The target is an ISAs1 family transposase from Alteromonadales, or possibly one domain of it: MNGLTLLDHISIIREHRQEWKVTHKLPEILFLAITATIAGAEGWDEISDFGEDNIEWLRKFSDYENGIPSYHTIARVFSAMNPKEFQKAFIAWMNDC

The starting binder is an 80-residue minibinder: VRYFFFLLLGADPDDEDEDVLAVLEALYARLKKVEKALDEEERESDDDDEGDDIRFRKEIVERWLRMLRRNIRRYRRRRA

Predicted complex (target, then binder):
């Protein structure tokens, strides 16, 4: 999925903090957020709640090894991301289907 | 929330005609086209592994279409 790889590059550049280790993969966060929003979630907390309610379904498509991220994590990832690049990645993902 | 809808649902954020219901309906139409294409690929599949991959993608799209239809109905009621 070329669009998601591009988002990974944009999201993680030059972070030298002690928490370089990413607990939740960017593609997993993006898939969760997209699905939850389609279902009607209107905030980061609703996206996180949707994930916890639907983790068995989500795990059909990705591991979600560390479960569902907190709403703080979701908000932080999206605040660091270029919104138009994310939109383009989502459209590219749909075209790959 | 509104900006988030544009961002996540594939709408152009620069489009000043920013009706959320219209964005949801456009996404639904696009996903229906994807569903039709996946149905056609499945019928043309000559490989069991390829067929399984296609059904995998169809499960996502079909789930999204059901959720989206429900969401659209909710918005239409709020706009009425």
């Amino acid at each position: 999925m070329n669009g998601l790889t591009l988002l990974d590059h944009i999201s993680i550049i030059r972070e030298h903090r002690q928490e370089w280790k990413v607990t939740h993969k960017l593609p997993e966060i993006l898939f969760l957020a997209i699905t939850a929003t389609i279902a009607g979630a209107e905030g980061w907390d609703e996206i996180s709640d949707f994930g916890e309610d639907n983790i068995e379904w989500l795990r059909k498509f990705s591991d979600y090894e560390n479960g569902i991220p907190s709403y703080h994590t979701i908000a932080r990832v999206f605040s660091a991301m270029n919104p138009k690049e994310f939109q383009k990645a989502f459209i590219a993902w749909m075209n790959d289907c | 929330v509104r900006y988030f809808f544009f961002l996540l649902l594939g709408a152009d954020p620069d489009d000043e005609d920013e009706d959320v219901l219209a964005v949801l309906e456009a996404l639904y139409a696009r996903l229906k086209k994807v569903e039709k294409a996946l149905d056609e690929e499945e019928r043309e599949s000559d490989d069991d592994d390829e067929g399984d991959d296609i059904r995998f993608r169809k499960e996502i799209v079909e789930r999204w279409l059901r959720m989206l239809r429900r969401n659209i109905r909710r918005y239409r009621r709020r706009r009425a």

The site is mostly helical. Binder helix 1 lies against target Thr37, Trp44 and Phe86, while helix 2 reaches target Met94 and Cys97. Helix 3 runs from target Lys60 and Phe61 to Glu42, placing its Trp64 among target Phe31, Ile34, Ile38, Phe90 and Trp93. All structures here are computed, and so is every verdict on whether binding rises, falls or holds; nothing is measured.

## Mutant 1: positions 5, 59 and 71

The binder's phenylalanine 5 goes to arginine, glutamate 59 to aspartate and asparagine 71 to aspartate. Computed binding drops sharply, and no reliable pose emerges. Originally, Phe5 rests on target Thr37, Glu59 forms a salt bridge with target Lys60, and Asn71 hydrogen-bonds to the backbone of target Ile38. A shorter acid may fall short of the lysine, and aspartate cannot donate a hydrogen bond as asparagine does.

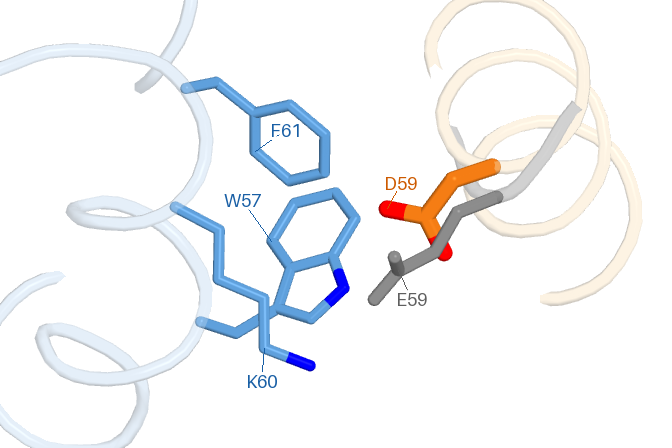
Glutamate 59 to aspartate on the earlier pose, near target Trp57, Lys60 and Phe61, with the old side chain gray, the new orange and target residues blue. In every panel, a dashed line is a polar contact in that particular model; only those that persist from model to model count as bonds in the text.

## Mutant 2: positions 7, 30, 57 and 59

This mutant changes leucine 7 to tryptophan, arginine 30 to valine, arginine 57 to isoleucine and glutamate 59 to aspartate. It is expected to be a much weaker binder. With no trustworthy pose, the cause is open: tryptophan may crowd Leu7's place against target Pro83 and Phe86, valine may miss Arg30's fit against target Met94, and Glu59 is shortened again.

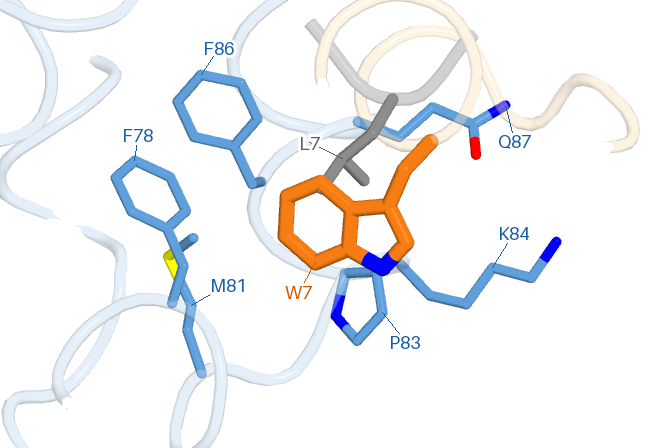
Leucine 7 to tryptophan, beside target Pro83, Phe86 and Gln87.

## Mutant 3: positions 1, 56, 57 and 63

Valine 1 becomes phenylalanine, phenylalanine 56 becomes valine, and arginines 57 and 63 both become methionine. Computed binding stays about level. Phe1 spreads beyond target Glu42 onto Thr37, Trp44 and Ile47. Meanwhile, Val56 loses touch with target Lys60, and Met63 gives up a hydrogen bond to target Asn54. Gains and losses may cancel.

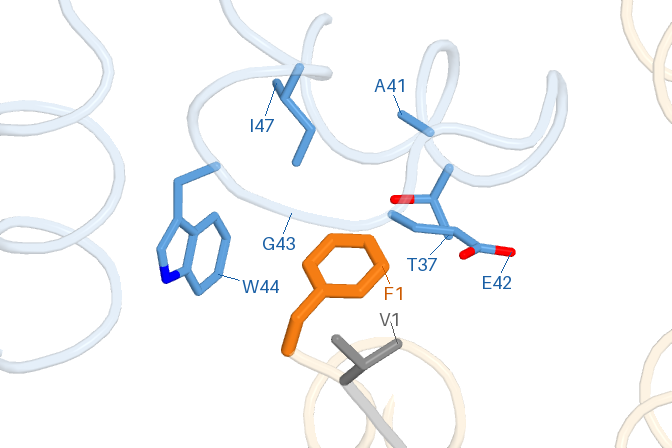
Valine 1 to phenylalanine, near target Thr37, Glu42, Trp44 and Ile47.

## Mutant 4: positions 1, 68 and 71

Changing valine 1 to glycine, leucine 68 to alanine and asparagine 71 to glycine is predicted to weaken binding greatly. The complex cannot be modelled with confidence. Leu68 and Asn71 both hold target Ile38 in the starting design, so trimming them probably loosens that grip. Glycine also tends to destabilize helices.

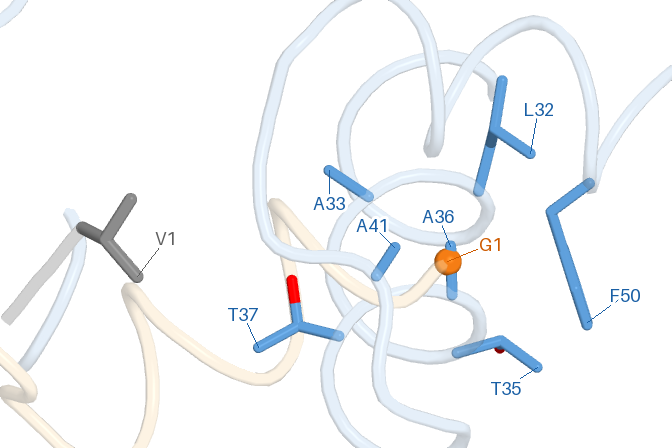
Valine 1 to glycine on the earlier pose, with target Ala33, Thr37 and Ala41.

## Mutant 5: positions 33, 57 and 63

Here lysine 33 goes to arginine, arginine 57 to aspartate and arginine 63 to phenylalanine. The predicted effect is positive, making this the current lead.

Arg57 had no stable partner, but Asp57 hydrogen-bonds to target Trp93 and the backbone of target Leu6. A carboxylate suits both, since the indole and backbone NH groups are donors. Phe63 trades the bond to target Asn54 for packing against target Thr35 and Phe50, alongside Trp57. Position 33 stays off the interface, so the two helix 3 mutations are the likelier contributors.

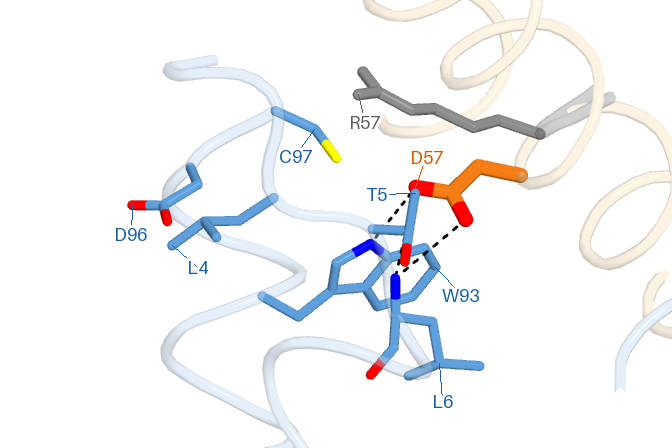
Arginine 57 to aspartate, beside target Thr5, Leu6 and Trp93.

## Mutant 6: positions 7, 27, 57 and 59

Leucine 7 becomes methionine, leucine 27 histidine, aspartate 57 glutamate and glutamate 59 lysine. Computed binding goes down steeply, leaving no dependable pose. Charge reversal is a natural suspect, because Lys59 would face target Lys60 where a salt bridge used to be. Histidine also brings polarity near target Ile38.

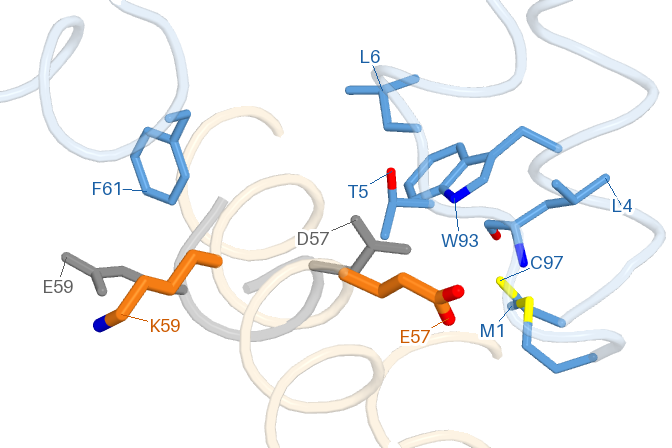
Aspartate 57 to glutamate and glutamate 59 to lysine on the earlier pose, with target Leu6, Phe61 and Trp93.

## Mutant 7: positions 6, 7, 57 and 59

The mutations are phenylalanine 6 to histidine, leucine 7 to glutamine, aspartate 57 to tyrosine and glutamate 59 to methionine. Together they are computed to be strongly unfavorable. Tyr57 still touches target Thr5 but loses the bonds to Leu6 and Trp93. Met59 keeps target Phe61 but cannot pair with Lys60. A new backbone bond from His6 to target Gln87 apparently does not make up for losing both acids.

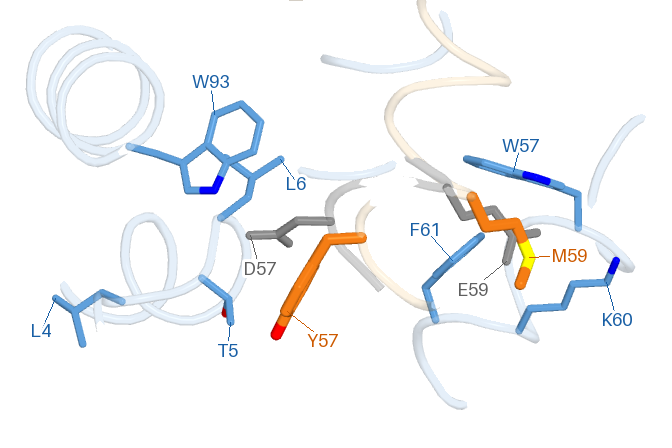
Aspartate 57 to tyrosine and glutamate 59 to methionine, near target Thr5, Lys60, Phe61 and Trp93.

## Mutant 8: positions 41, 63 and 71

With glutamate 41 to tyrosine, phenylalanine 63 to leucine and asparagine 71 to phenylalanine, computed binding goes down. Tyr41 gains a hydrogen bond to the backbone of target Met1. However, the smaller Leu63 loses target Thr35 and Phe50, and Phe71 cannot bond to the backbone of target Ile38. The helix 3 losses seem to outweigh the gain.

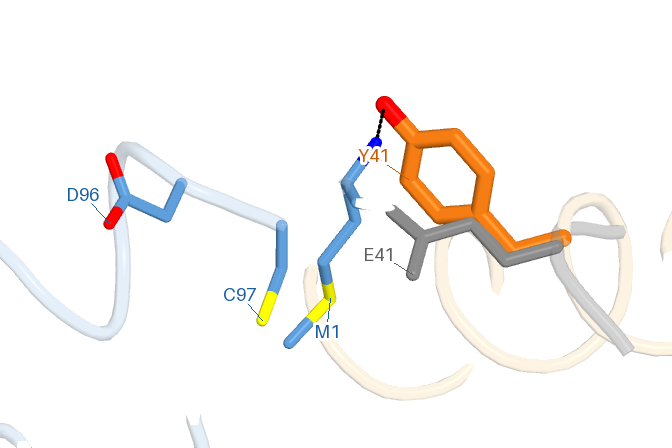
Glutamate 41 to tyrosine, beside target Met1, Asp96 and Cys97.

## Mutant 9: positions 31, 63 and 68

Leucine 31 goes to valine, phenylalanine 63 to methionine and leucine 68 to glutamine. A much weaker binder is expected, and its placement is uncertain. Methionine removes the ring that met target Phe50 and Trp57, though mutant 3 accommodated it. That casts more suspicion on glutamine, a polar amide where Leu68 covered the greasy target Ile38.

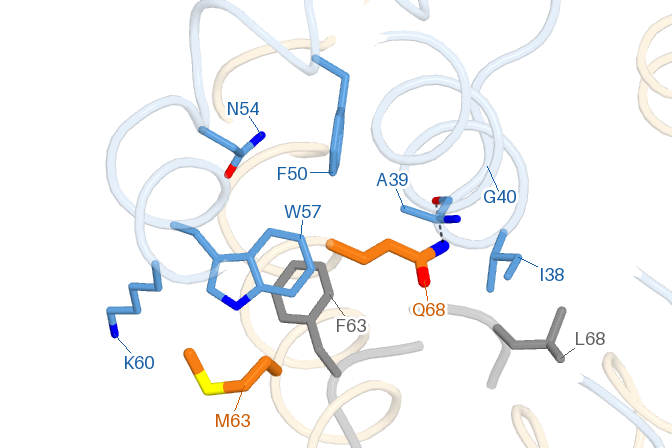
Phenylalanine 63 to methionine and leucine 68 to glutamine, with target Ile38, Phe50 and Trp57.

## Mutant 10: positions 4, 13, 41 and 57

This mutant takes phenylalanine 4 to isoleucine, proline 13 to serine, glutamate 41 to aspartate and aspartate 57 to glutamate. Predicted binding hardly changes. Ile4 keeps target Thr37 and Phe78, exchanging Ala33 and Phe86 for Trp44. Glu57 preserves the bonds to target Leu6 and Trp93, suggesting that either acid serves and that mutant 6 suffered for other reasons.

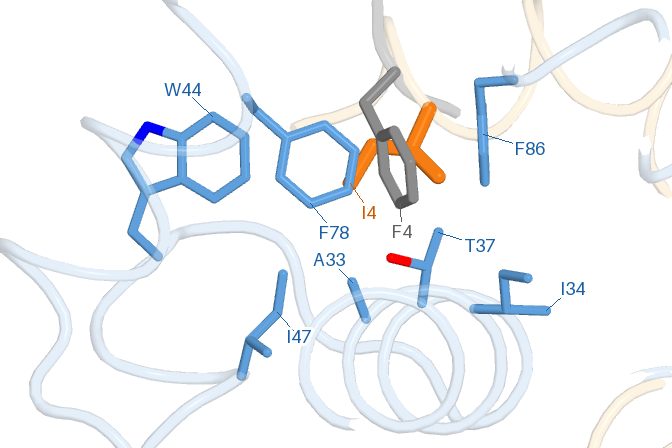
Phenylalanine 4 to isoleucine, among target Thr37, Trp44, Phe78 and Phe86.

## Mutant 11: positions 4, 7 and 64

Changing phenylalanine 4 to tryptophan, leucine 7 to arginine and tryptophan 64 to serine is predicted to weaken binding. Trp64 filled a broad hydrophobic pocket and hydrogen-bonded to target Thr35, whereas serine touches only target Ile38. That emptied pocket is the likeliest cause. Trp4 still finds aromatic partners, while Arg7 lands near the like charge of target Lys84.

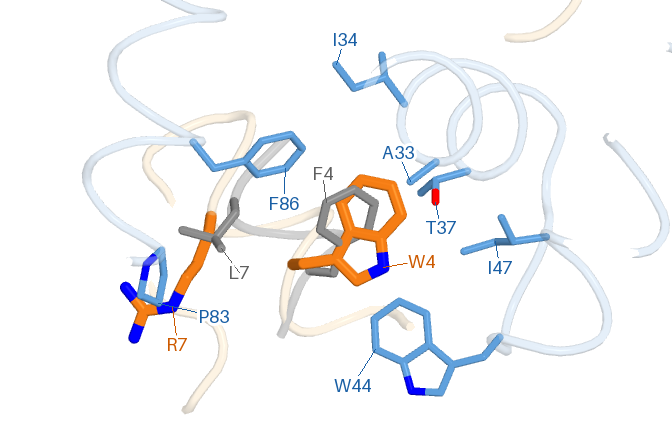
Phenylalanine 4 to tryptophan and leucine 7 to arginine, near target Trp44, Pro83 and Phe86.

## Mutant 12: positions 4, 7 and 11

Phenylalanine 4 becomes leucine, leucine 7 asparagine and alanine 11 lysine. The predicted effect is neutral. Leu4 retains target Ala33, Phe78 and Phe86. Asn7 only grazes target Pro83 and Gln87, so Leu7's packing there looks dispensable. Lys11, like alanine, merely brushes target Gln87.

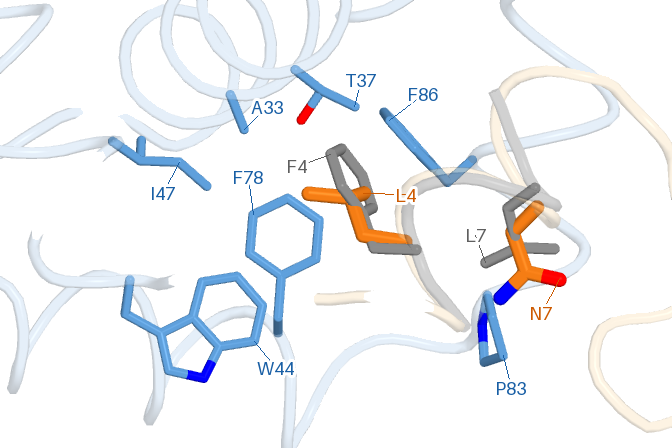
Phenylalanine 4 to leucine and leucine 7 to asparagine, with target Ala33, Phe78, Pro83 and Phe86.

## Mutant 13: positions 1, 5, 7 and 20

Valine 1 goes to methionine, phenylalanine 5 to leucine, leucine 7 to arginine and valine 20 to lysine. Computed binding goes up, and this becomes the current lead. The contacts do not explain why: Met1 and Leu5 keep their predecessors' partners, target Glu42 and Thr37, Arg7 skims target Gln87, and Lys20 has no lasting contact. Arg7's presence here does strengthen the case against Ser64 in mutant 11.

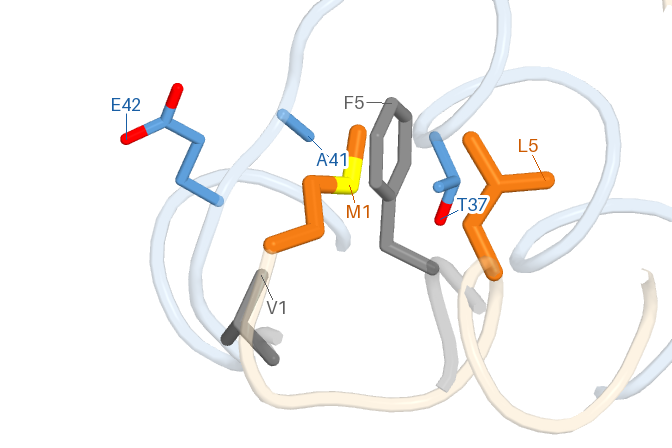
Valine 1 to methionine and phenylalanine 5 to leucine, with the old binder laid onto the new pose near target Thr37, Ala41 and Glu42.

## Mutant 14: positions 37, 41 and 53

Alanine 37 to serine, glutamate 41 to alanine and aspartate 53 to asparagine are together computed to be favorable, and all carry forward into the current lead. Where Ala37 only packed, Ser37 hydrogen-bonds to the backbone of target Cys97. Asn53 stays against target Thr5 and adds a bond to the backbone of target Gly3. Both new side chains can donate to backbone carbonyls, which may explain the gain. Ala41 also removes an acid from beside target Asp96.

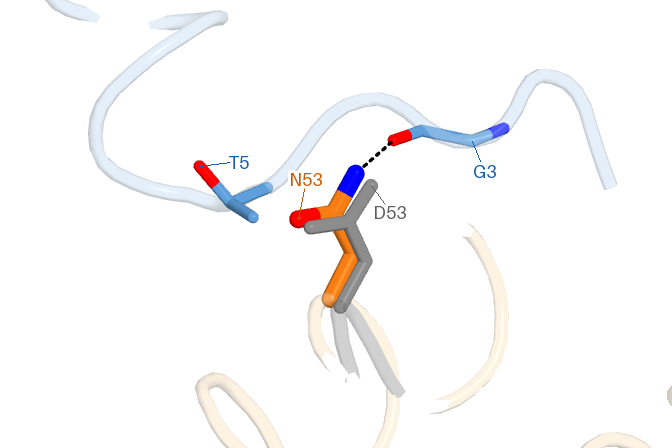
Aspartate 53 to asparagine, beside target Gly3 and Thr5.

## Mutant 15: positions 4, 30 and 38

The mutations are phenylalanine 4 to arginine, arginine 30 to valine and leucine 38 to valine. The predicted effect is strongly negative. Arg4 abandons the patch formed by target Ala33, Ile34, Thr37, Phe78 and Phe86, plausibly because a charge fits poorly there, and the binder's Met1 loses its hold too. Val30 forfeits hydrogen bonds to target Asn95 and the Met94 backbone. Val38 still reaches target Cys97.

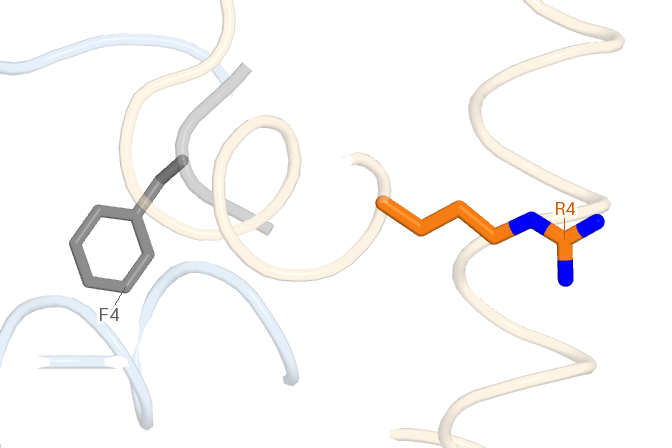
Phenylalanine 4 to arginine, with the old binder laid onto the new pose and no target residue close enough to draw.

## Mutant 16: positions 4, 31 and 49

Phenylalanine 4 becomes leucine, leucine 31 phenylalanine and aspartate 49 arginine. Computed binding holds roughly steady. Leu4 gives up target Ile34 and Phe78, while Phe31 settles against target Ile38, Phe90 and Met94, where leucine made little contact. These shifts may offset each other. Position 49 remains outside the interface.

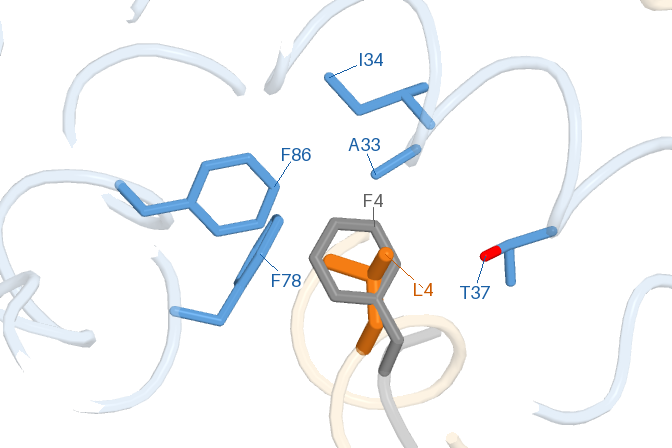
Phenylalanine 4 to leucine, among target Ala33, Thr37 and Phe86.

## Mutant 17: positions 8, 60 and 67

With leucine 8 to phenylalanine, isoleucine 60 to valine and methionine 67 to phenylalanine, the design is expected to be a weaker binder. Phe8 reaches target Phe78, Met81 and Pro83 but leaves Phe90, and the binder's Phe4 loses target Ile34 and Phe86, perhaps through crowding. The shorter Val60 no longer meets target Leu6. Phe67 simply inherits the contact with target Ala39.

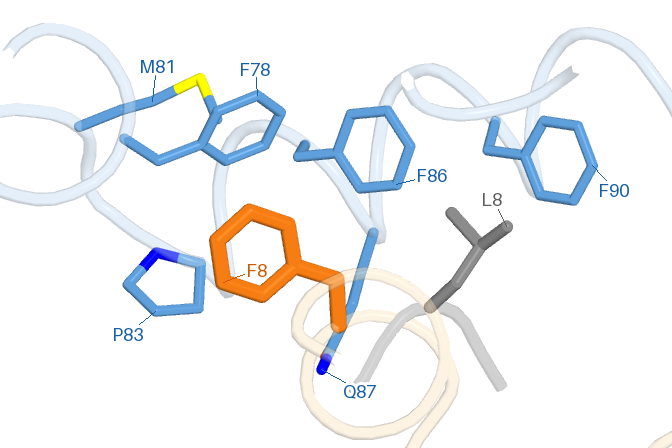
Leucine 8 to phenylalanine, near target Phe78, Met81, Pro83, Phe86 and Phe90.

## What this target wants

The best design is mutant 14, which also carries the mutations of mutants 5 and 13. It has a confidently modelled interface and is expected to be a much stronger binder than the start.

Its sequence is: MRYFLFRLLGADPDDEDEDKLAVLEALYARLKRVEKSLDEAERESDDDDEGDNIRFDKEIVEFWLRMLRRNIRRYRRRRA

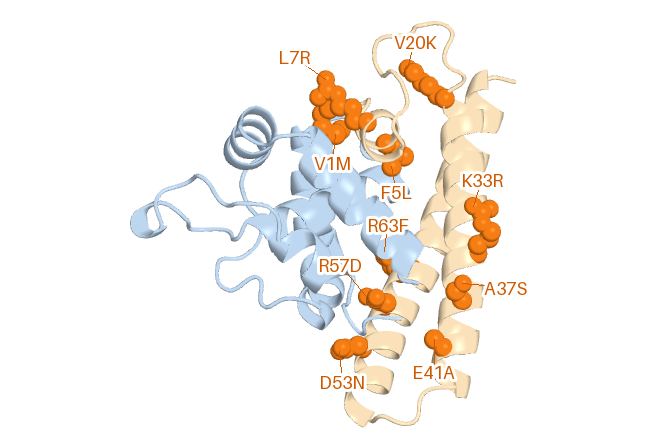
The final complex, with the target pale blue, the binder pale orange and side chains that differ from the start as orange spheres.

The predictions favor a hydrophobic center on the binder: Trp64 in the pocket around target Phe31, Ile34, Phe90 and Trp93, supported by Ile60, Phe63 and Leu68. Helix 1 adds Leu8 and a nonpolar residue at position 4, where phenylalanine, leucine and isoleucine all appear workable.

Around that center, they favor well-matched polar groups: an acid at 57 for target Leu6 and Trp93, Glu59 for target Lys60, and Arg30, Ser37, Asn53 and Asn71 for the target's backbone. Position 7 appears to accept polar residues.

They disfavor a charge at 4, shrinking 64, a small or polar residue at 68, and giving up Arg30, Glu59 or Asn71. Extra bulk that adds contacts does not reliably improve computed binding. Since every mutant combines several mutations, these preferences remain inferences about each position.